Biochemist: A glutamate stands out at this site, at the end of a helix beside a patch of leucines and valines. It belongs to our target, the exodeoxyribonuclease 7 small subunit from Chloroflexota.

The target sequence is: MSETPIETLSYEQALQELEAVVRQLEGELGNLDASVNLYARGQQLAAHCAQLLAQAEQRVQQLGPDGSLNPLS

The starting antibody Fv is: VH: QVQLVQSGAEVKKPGASVKVSCKASGYNFNNSFIHWVRQAPGQGLEWMGRIHVAFNTIKYAPRLQDRVTMTRDTSTSTVYMELSSLRSEDTAVYYCARFRNMDPDAYWGQGTTVTVSS VL: DVVMTQSPLSLPVTLGQPASISCKSSQSLVDSNGDNLLHWFQQRPGQSPRRLIYKASNRDSGVPDRFSGSGSGTDFTLKISRVEAEDVGVYYCMQGLEFPRTFGQGTRLEIK

The predicted pose of the binder on its target:
């Protein structure tokens, strides 16, 4: 569906697209080239989601008990 | 040839946890879906969840989602199912299975008997 | 959850005669591509399940052609044209459209 560059997707958008890729891979695939391309896009989406989660986790770890951010440097 | 080999039988007490392994060989492990299905003695089949190995995307059966965890280790081609807070009704044979809608073949592990008794 | 209802639950059959198993779902199993996501499994005594039919009517590799599946929407049938001794076991339908995936209660096929 989307040809939007993966690096521009939010976590929610990337996850939604990844779930669509997973659904297609579970269904009938009649074309080997399409299957390879679909799997490759799924890998890129999964990596992007993991990167965004890691960044979000790091930011949460910097929060103090009162909601303030700890200095980064 | 495709094989799914599961870990051995387990006997557990109520409240404990069990972790069953399923080692895959003979196919592209990373681009595969592994399902977990259990069968209580004399009963039918119950779907527990499914993992896409490469993407680590998991769907759990809602009835079990608070107690089941599925993980994978791509370096050993192994998936795991862990069930916590065991009860006597969790006594069952636990199967891992690989199948996709497009493939004319489906493969099942040999089953792992888990017995929960006081 | 999608409820899968099989009938009959017990099916005694004479060798060489046909057998028919019904599976009904509580909602349509047609996906956005028009495929019926209904699958049939066989479990012989003491063995792991084996898929026979995927997407309502497609036989898995190595499944004898005496097995056939039909139906659409909410009503599906597994047929065995001539029952052989090796067909003894329990047959399950499963829907693959919604999560959680759900099975029918099973139909026990026995030789009478």

Structural biologist: That is target E26, numbering sequentially along each chain, antibody included. It starts out salt-bridged to heavy-chain R50 and light-chain R101, while heavy-chain F33 and F55 cover the neighboring hydrophobic patch. All structures here are modeled, and the effects on binding are estimates that no experiment has tested.

Biochemist: What does heavy-chain H52V, in CDR-H2, do?

Structural biologist: Predicted binding is improved, making this variant the incumbent. Histidine only grazes target L25 and Y39, whereas valine rests against V22, so a compact nonpolar group probably suits the patch better. Nearby, heavy-chain F55 trades target A46 for V21, heavy-chain T57 loses target V22, and heavy-chain K59 gains a salt bridge to target E19.

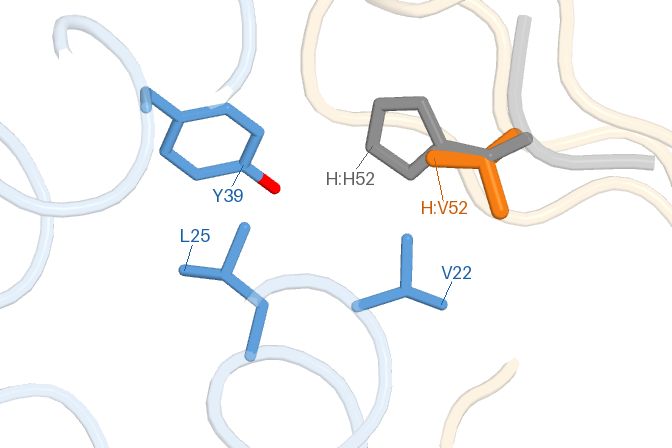
Heavy-chain H52V, with the old side chain gray, the new one orange, and target V22, L25 and Y39 blue. Only one of the repeated predictions is pictured each time, with dashes for its possible hydrogen bonds; the text follows the consensus of the predictions, so the two can differ.

Biochemist: And heavy-chain R50L, in the same loop?

Structural biologist: It is predicted to weaken binding greatly. In the incumbent, arginine only brushes target V22 and E26, and the leucine variant cannot be placed reliably. Such light contacts don't explain the loss, though positive charge near E26 may matter.

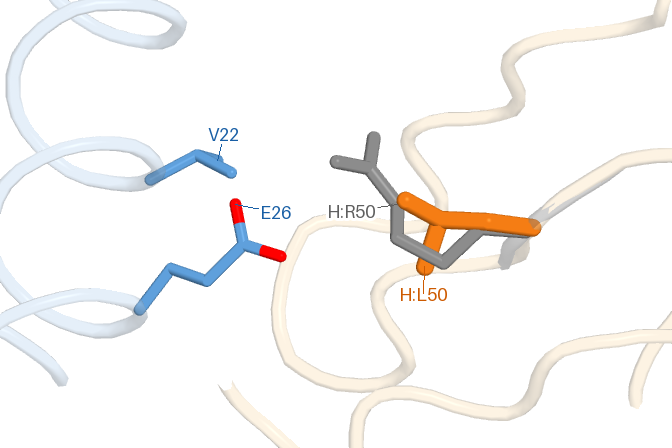
Heavy-chain R50L laid onto the earlier design's pose, with target V22 and E26.

Biochemist: How does heavy-chain F55Y, also in CDR-H2, fare?

Structural biologist: Predicted binding is reduced. Phenylalanine nestles between target L18, V21, V22 and L25 on one helix and Y39, G42 and Q43 on another. The tyrosine variant's pose is uncertain, but burying a hydroxyl in this largely nonpolar groove could be costly.

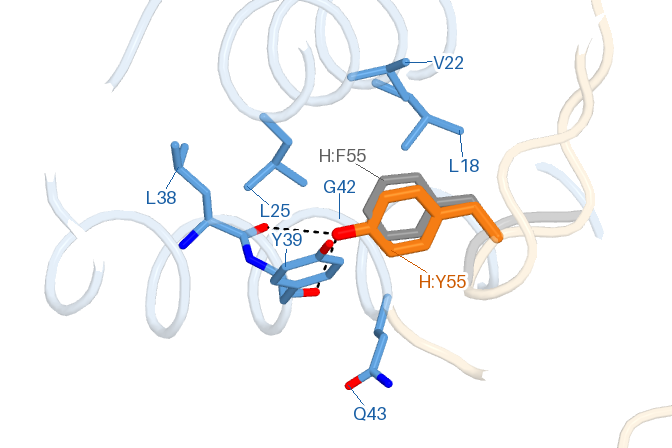
Heavy-chain F55Y among target L18, V22, L25, L38, Y39, G42 and Q43.

Biochemist: What about light-chain R101Y, in CDR-L3?

Structural biologist: Predicted binding is essentially unchanged, so the incumbent stays. The salt bridge to target E26 disappears, and tyrosine finds no lasting contact. That particular bridge seems dispensable, perhaps because heavy-chain arginines remain near the glutamate.

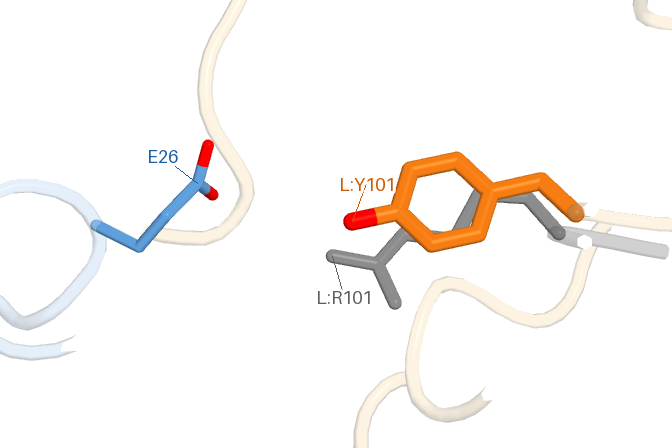
Light-chain R101Y with target E26.

Biochemist: What happens with heavy-chain R100G, in CDR-H3?

Structural biologist: Predicted binding is sharply reduced. Arginine hydrogen-bonds to the backbone of target L25 and leans on E26, while the glycine variant has no dependable pose. Removing the side chain probably costs an anchor at the helix end and may also loosen the loop.

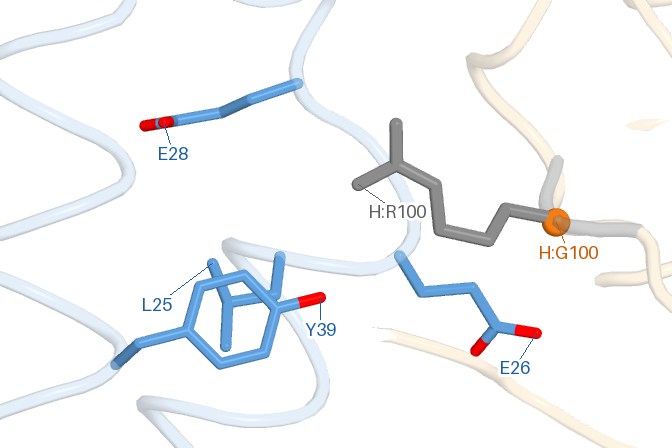
Heavy-chain R100G superimposed on the earlier design's pose, with target L25, E26, E28 and Y39.

Biochemist: Over in CDR-H1, what does heavy-chain F33H do?

Structural biologist: This mutation is predicted to weaken binding severely. Phenylalanine lies across target V22, L25 and E26, and with histidine the binding arrangement is unclear. A smaller, more polar ring is probably a poor cover for that valine and leucine.

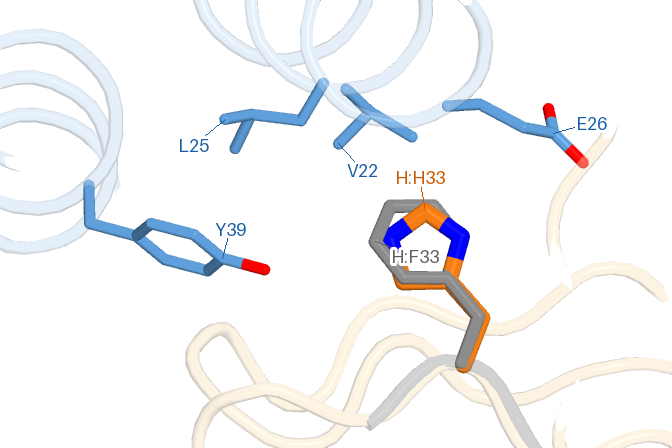
Heavy-chain F33H laid onto the earlier design's pose, with target V22, L25, E26 and Y39.

Biochemist: And valine there, heavy-chain F33V?

Structural biologist: Again, predicted binding is greatly reduced. No trustworthy pose shows what replaces the ring's contacts with target V22, L25 and E26. Since valine is nonpolar, hydrophobicity alone appears insufficient, and the breadth of the phenyl ring probably matters too.

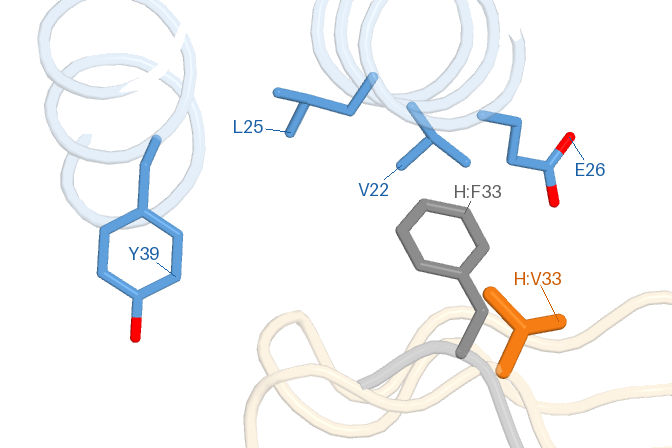
Heavy-chain F33V beside target V22, L25, E26 and Y39.

Biochemist: How does heavy-chain M102I, in CDR-H3, compare?

Structural biologist: It leaves predicted binding about the same and is not kept. Methionine touches target G27, E28 and L29 and shares a backbone-to-backbone hydrogen bond with E26. Isoleucine lacks that bond but lies against E26, G27 and L29, suggesting that this target loop accepts alternative packing.

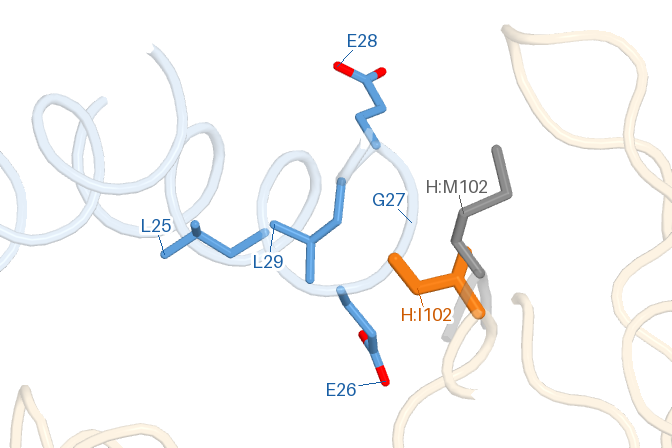
Heavy-chain M102I with target L25 through L29.

Biochemist: What comes of heavy-chain N31R, in CDR-H1?

Structural biologist: It is predicted to strengthen binding, and joins heavy-chain V52 in the incumbent. Like asparagine, arginine rests on target Y39, but its backbone now hydrogen-bonds to that tyrosine too. Heavy-chain R100 also gains a hydrogen bond to the backbone of target E28. The benefit may come from better seating of the loops.

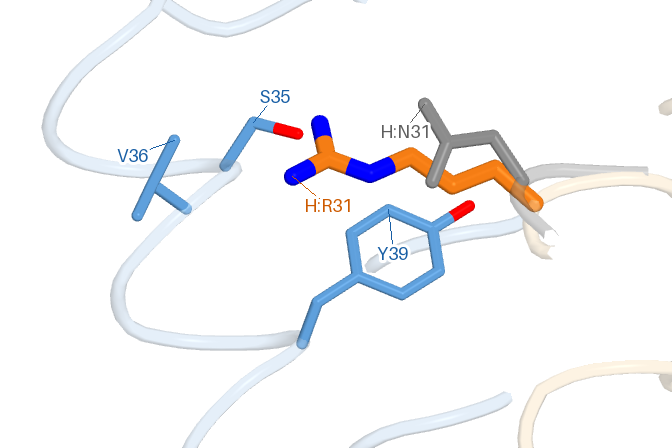
Heavy-chain N31R near target S35, V36 and Y39.

Biochemist: Suppose that position becomes tryptophan, heavy-chain R31W?

Structural biologist: Predicted binding is reduced, so arginine stays. Tryptophan still contacts target Y39, but both newly gained hydrogen bonds vanish. A large surface against the tyrosine apparently cannot replace those polar interactions.

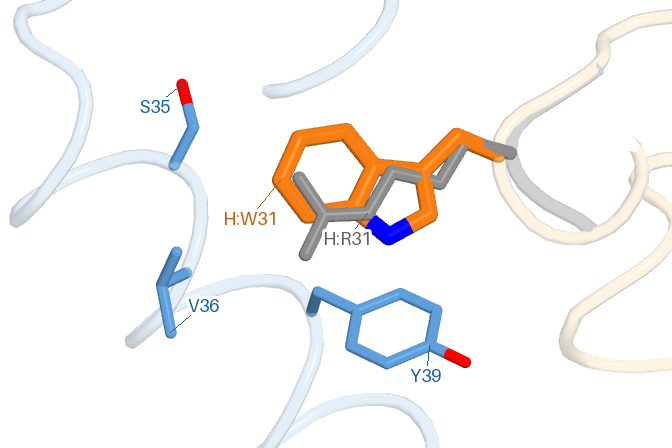
Heavy-chain R31W near target S35, V36 and Y39.

Biochemist: Back in CDR-H3, what about heavy-chain R100Q?

Structural biologist: That is predicted to weaken binding. Arginine touches target E26 and hydrogen-bonds to the backbones of L25 and E28, while glutamine holds no consistent contact. Heavy-chain N101 also loses its backbone bond to target E26. Together with the glycine variant, this suggests that arginine's reach and charge suit the exposed carbonyls where the helix ends.

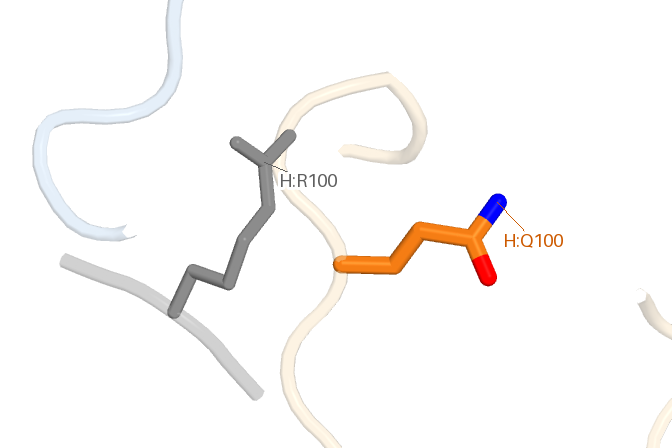
Heavy-chain R100Q with the old binder laid onto the new pose, and no target residue near enough to draw.

Biochemist: What is the effect of heavy-chain T57Y, in CDR-H2?

Structural biologist: Predicted binding is improved, and this variant becomes the incumbent. Threonine reaches only target L18, whereas tyrosine extends along L15, L18, E19 and V22 and hydrogen-bonds to E19. Heavy-chain K59 loses its salt bridge to that glutamate, but a ring covering the nonpolar helix face, tipped with a hydroxyl, seems to more than compensate.

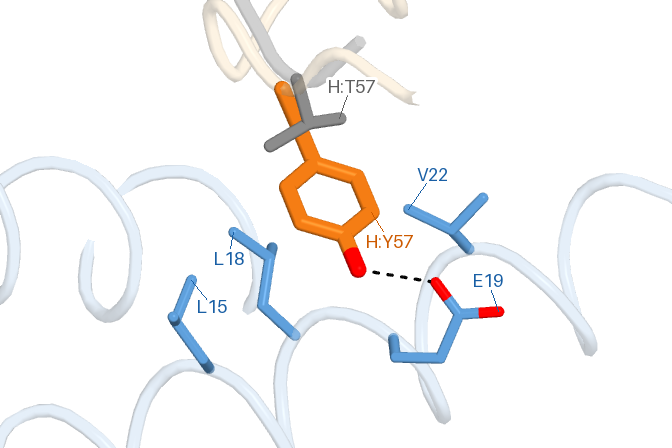
Heavy-chain T57Y alongside target L15, L18, E19 and V22.

Biochemist: And glutamate there, heavy-chain Y57E?

Structural biologist: Predicted binding is reduced, so tyrosine is retained. Glutamate keeps contact with target L18 and V22 but gives up L15 and the hydrogen bond, and brings negative charge close to E19. Repulsion and lost packing probably outweigh the returning salt bridge from heavy-chain K59.

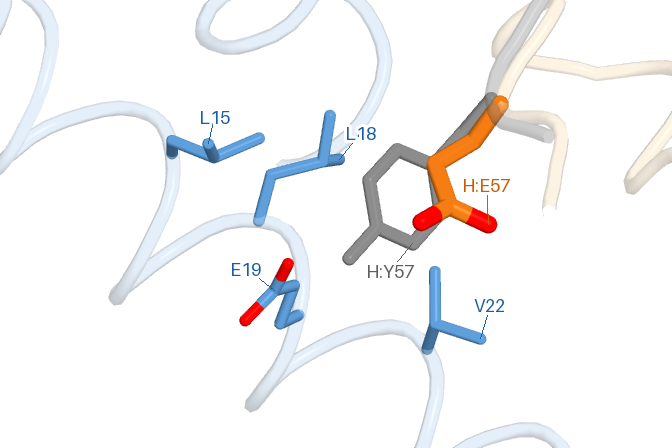
Heavy-chain Y57E alongside target L15, L18, E19 and V22.

Biochemist: How do heavy-chain F33I and R50D fare together?

Structural biologist: The pair is predicted to weaken binding drastically. Isoleucine keeps target E26 but loses the ring's contacts with V22 and L25. Aspartate replaces a lightly touching arginine with a like charge near E26. Heavy-chain R100 gains a hydrogen bond to target Y39, evidently too little to compensate. Either mutation could be harmful, and their effects cannot be separated here.

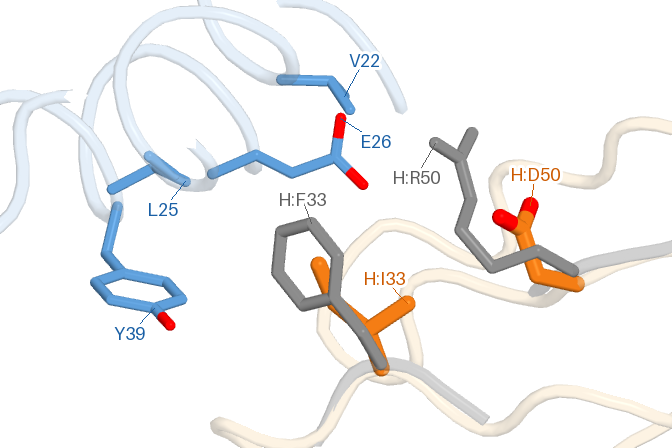
Heavy-chain F33I and R50D with target V22, L25, E26 and Y39.

Biochemist: What does heavy-chain N101K do in CDR-H3?

Structural biologist: Predicted binding is effectively unchanged, and asparagine stays. Both residues sit against target E26, and lysine forms no salt bridge. Simply adding positive charge near the glutamate seems to offer little.

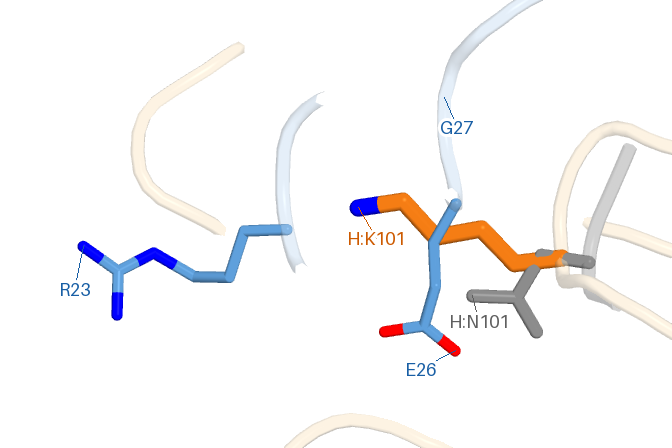
Heavy-chain N101K near target R23, E26 and G27.

Biochemist: And heavy-chain M102G with D105N, both in that loop?

Structural biologist: Together they are predicted to strengthen binding, and both enter the incumbent. Methionine's packing on target E26 and G27 gives way to a backbone-to-backbone hydrogen bond between glycine and E26. Heavy-chain R100 also gains a bond to that glutamate's backbone. Heavy-chain position 105 has no persistent target contact before or after. Glycine may let the loop settle closer, or removing a negative charge may help near an acidic site, but neither mutation can be credited alone.

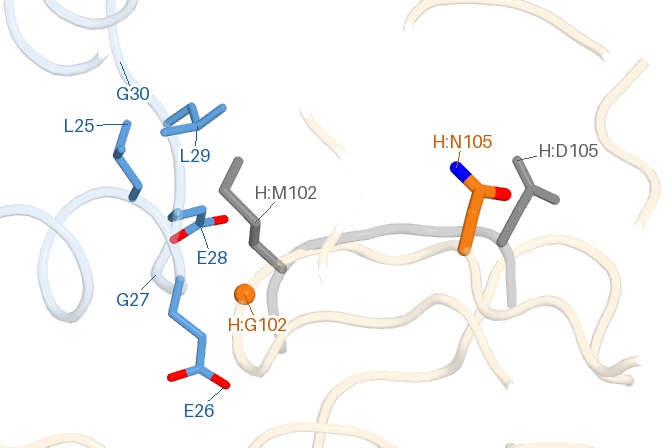
Heavy-chain M102G and D105N with target L25 through G30.

Biochemist: What about heavy-chain N30P, in CDR-H1?

Structural biologist: Predicted binding is roughly unchanged, so the incumbent stands. Asparagine only skims target Q43, and proline makes no stable contact. Heavy-chain A54 loses target Y39 and heavy-chain F55 loses target V21, apparently at little cost.

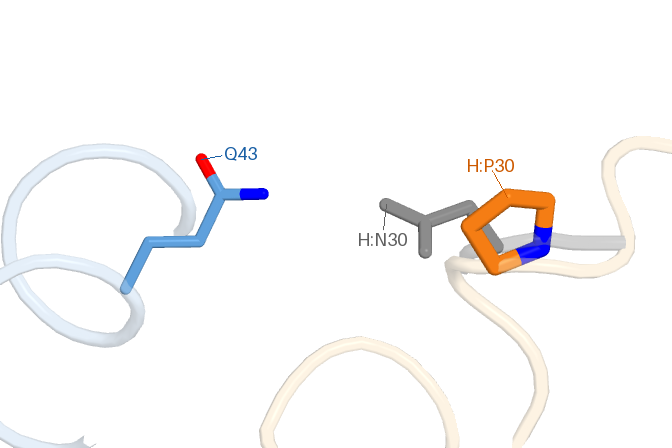
Heavy-chain N30P with target Q43.

Biochemist: Which design comes out best overall?

Structural biologist: The one carrying heavy-chain N31R, H52V, T57Y, M102G and D105N. Its predicted binding is greatly improved over the start, and its interface is modeled with confidence.

Its sequence is: VH: QVQLVQSGAEVKKPGASVKVSCKASGYNFNRSFIHWVRQAPGQGLEWMGRIVVAFNYIKYAPRLQDRVTMTRDTSTSTVYMELSSLRSEDTAVYYCARFRNGDPNAYWGQGTTVTVSS VL: DVVMTQSPLSLPVTLGQPASISCKSSQSLVDSNGDNLLHWFQQRPGQSPRRLIYKASNRDSGVPDRFSGSGSGTDFTLKISRVEAEDVGVYYCMQGLEFPRTFGQGTRLEIK

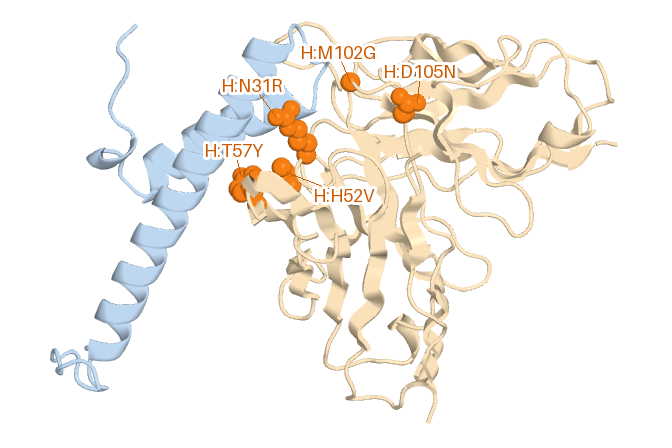
The whole final complex, with the target pale blue, the binder pale orange, and side chains that differ from the start as orange spheres.

Biochemist: So what does this target want from a binder?

Structural biologist: On the helices, the predictions favor well-fitted nonpolar side chains: heavy-chain F33 over target V22 and L25, heavy-chain F55 in the groove, and a compact heavy-chain V52. At the margins, they favor packing combined with hydrogen bonding, as heavy-chain Y57 provides at target E19 and heavy-chain R31 at target Y39.

Around target E26, they favor arginine at heavy-chain positions 50 and 100. In the best design, the former makes a salt bridge to E26 and the latter hydrogen-bonds to the backbones of target L25, E26 and G27. Heavy-chain N101 and G102 add backbone bonds, with the glycine supported only in combination with heavy-chain N105. Light-chain K55 and R101 form salt bridges to target E28 and E26 respectively, though the first is never varied and the second appears replaceable.

The predictions argue against shrinking heavy-chain F33, adding a hydroxyl to heavy-chain F55, replacing those heavy-chain arginines, or placing acidic side chains beside target E19 or E26.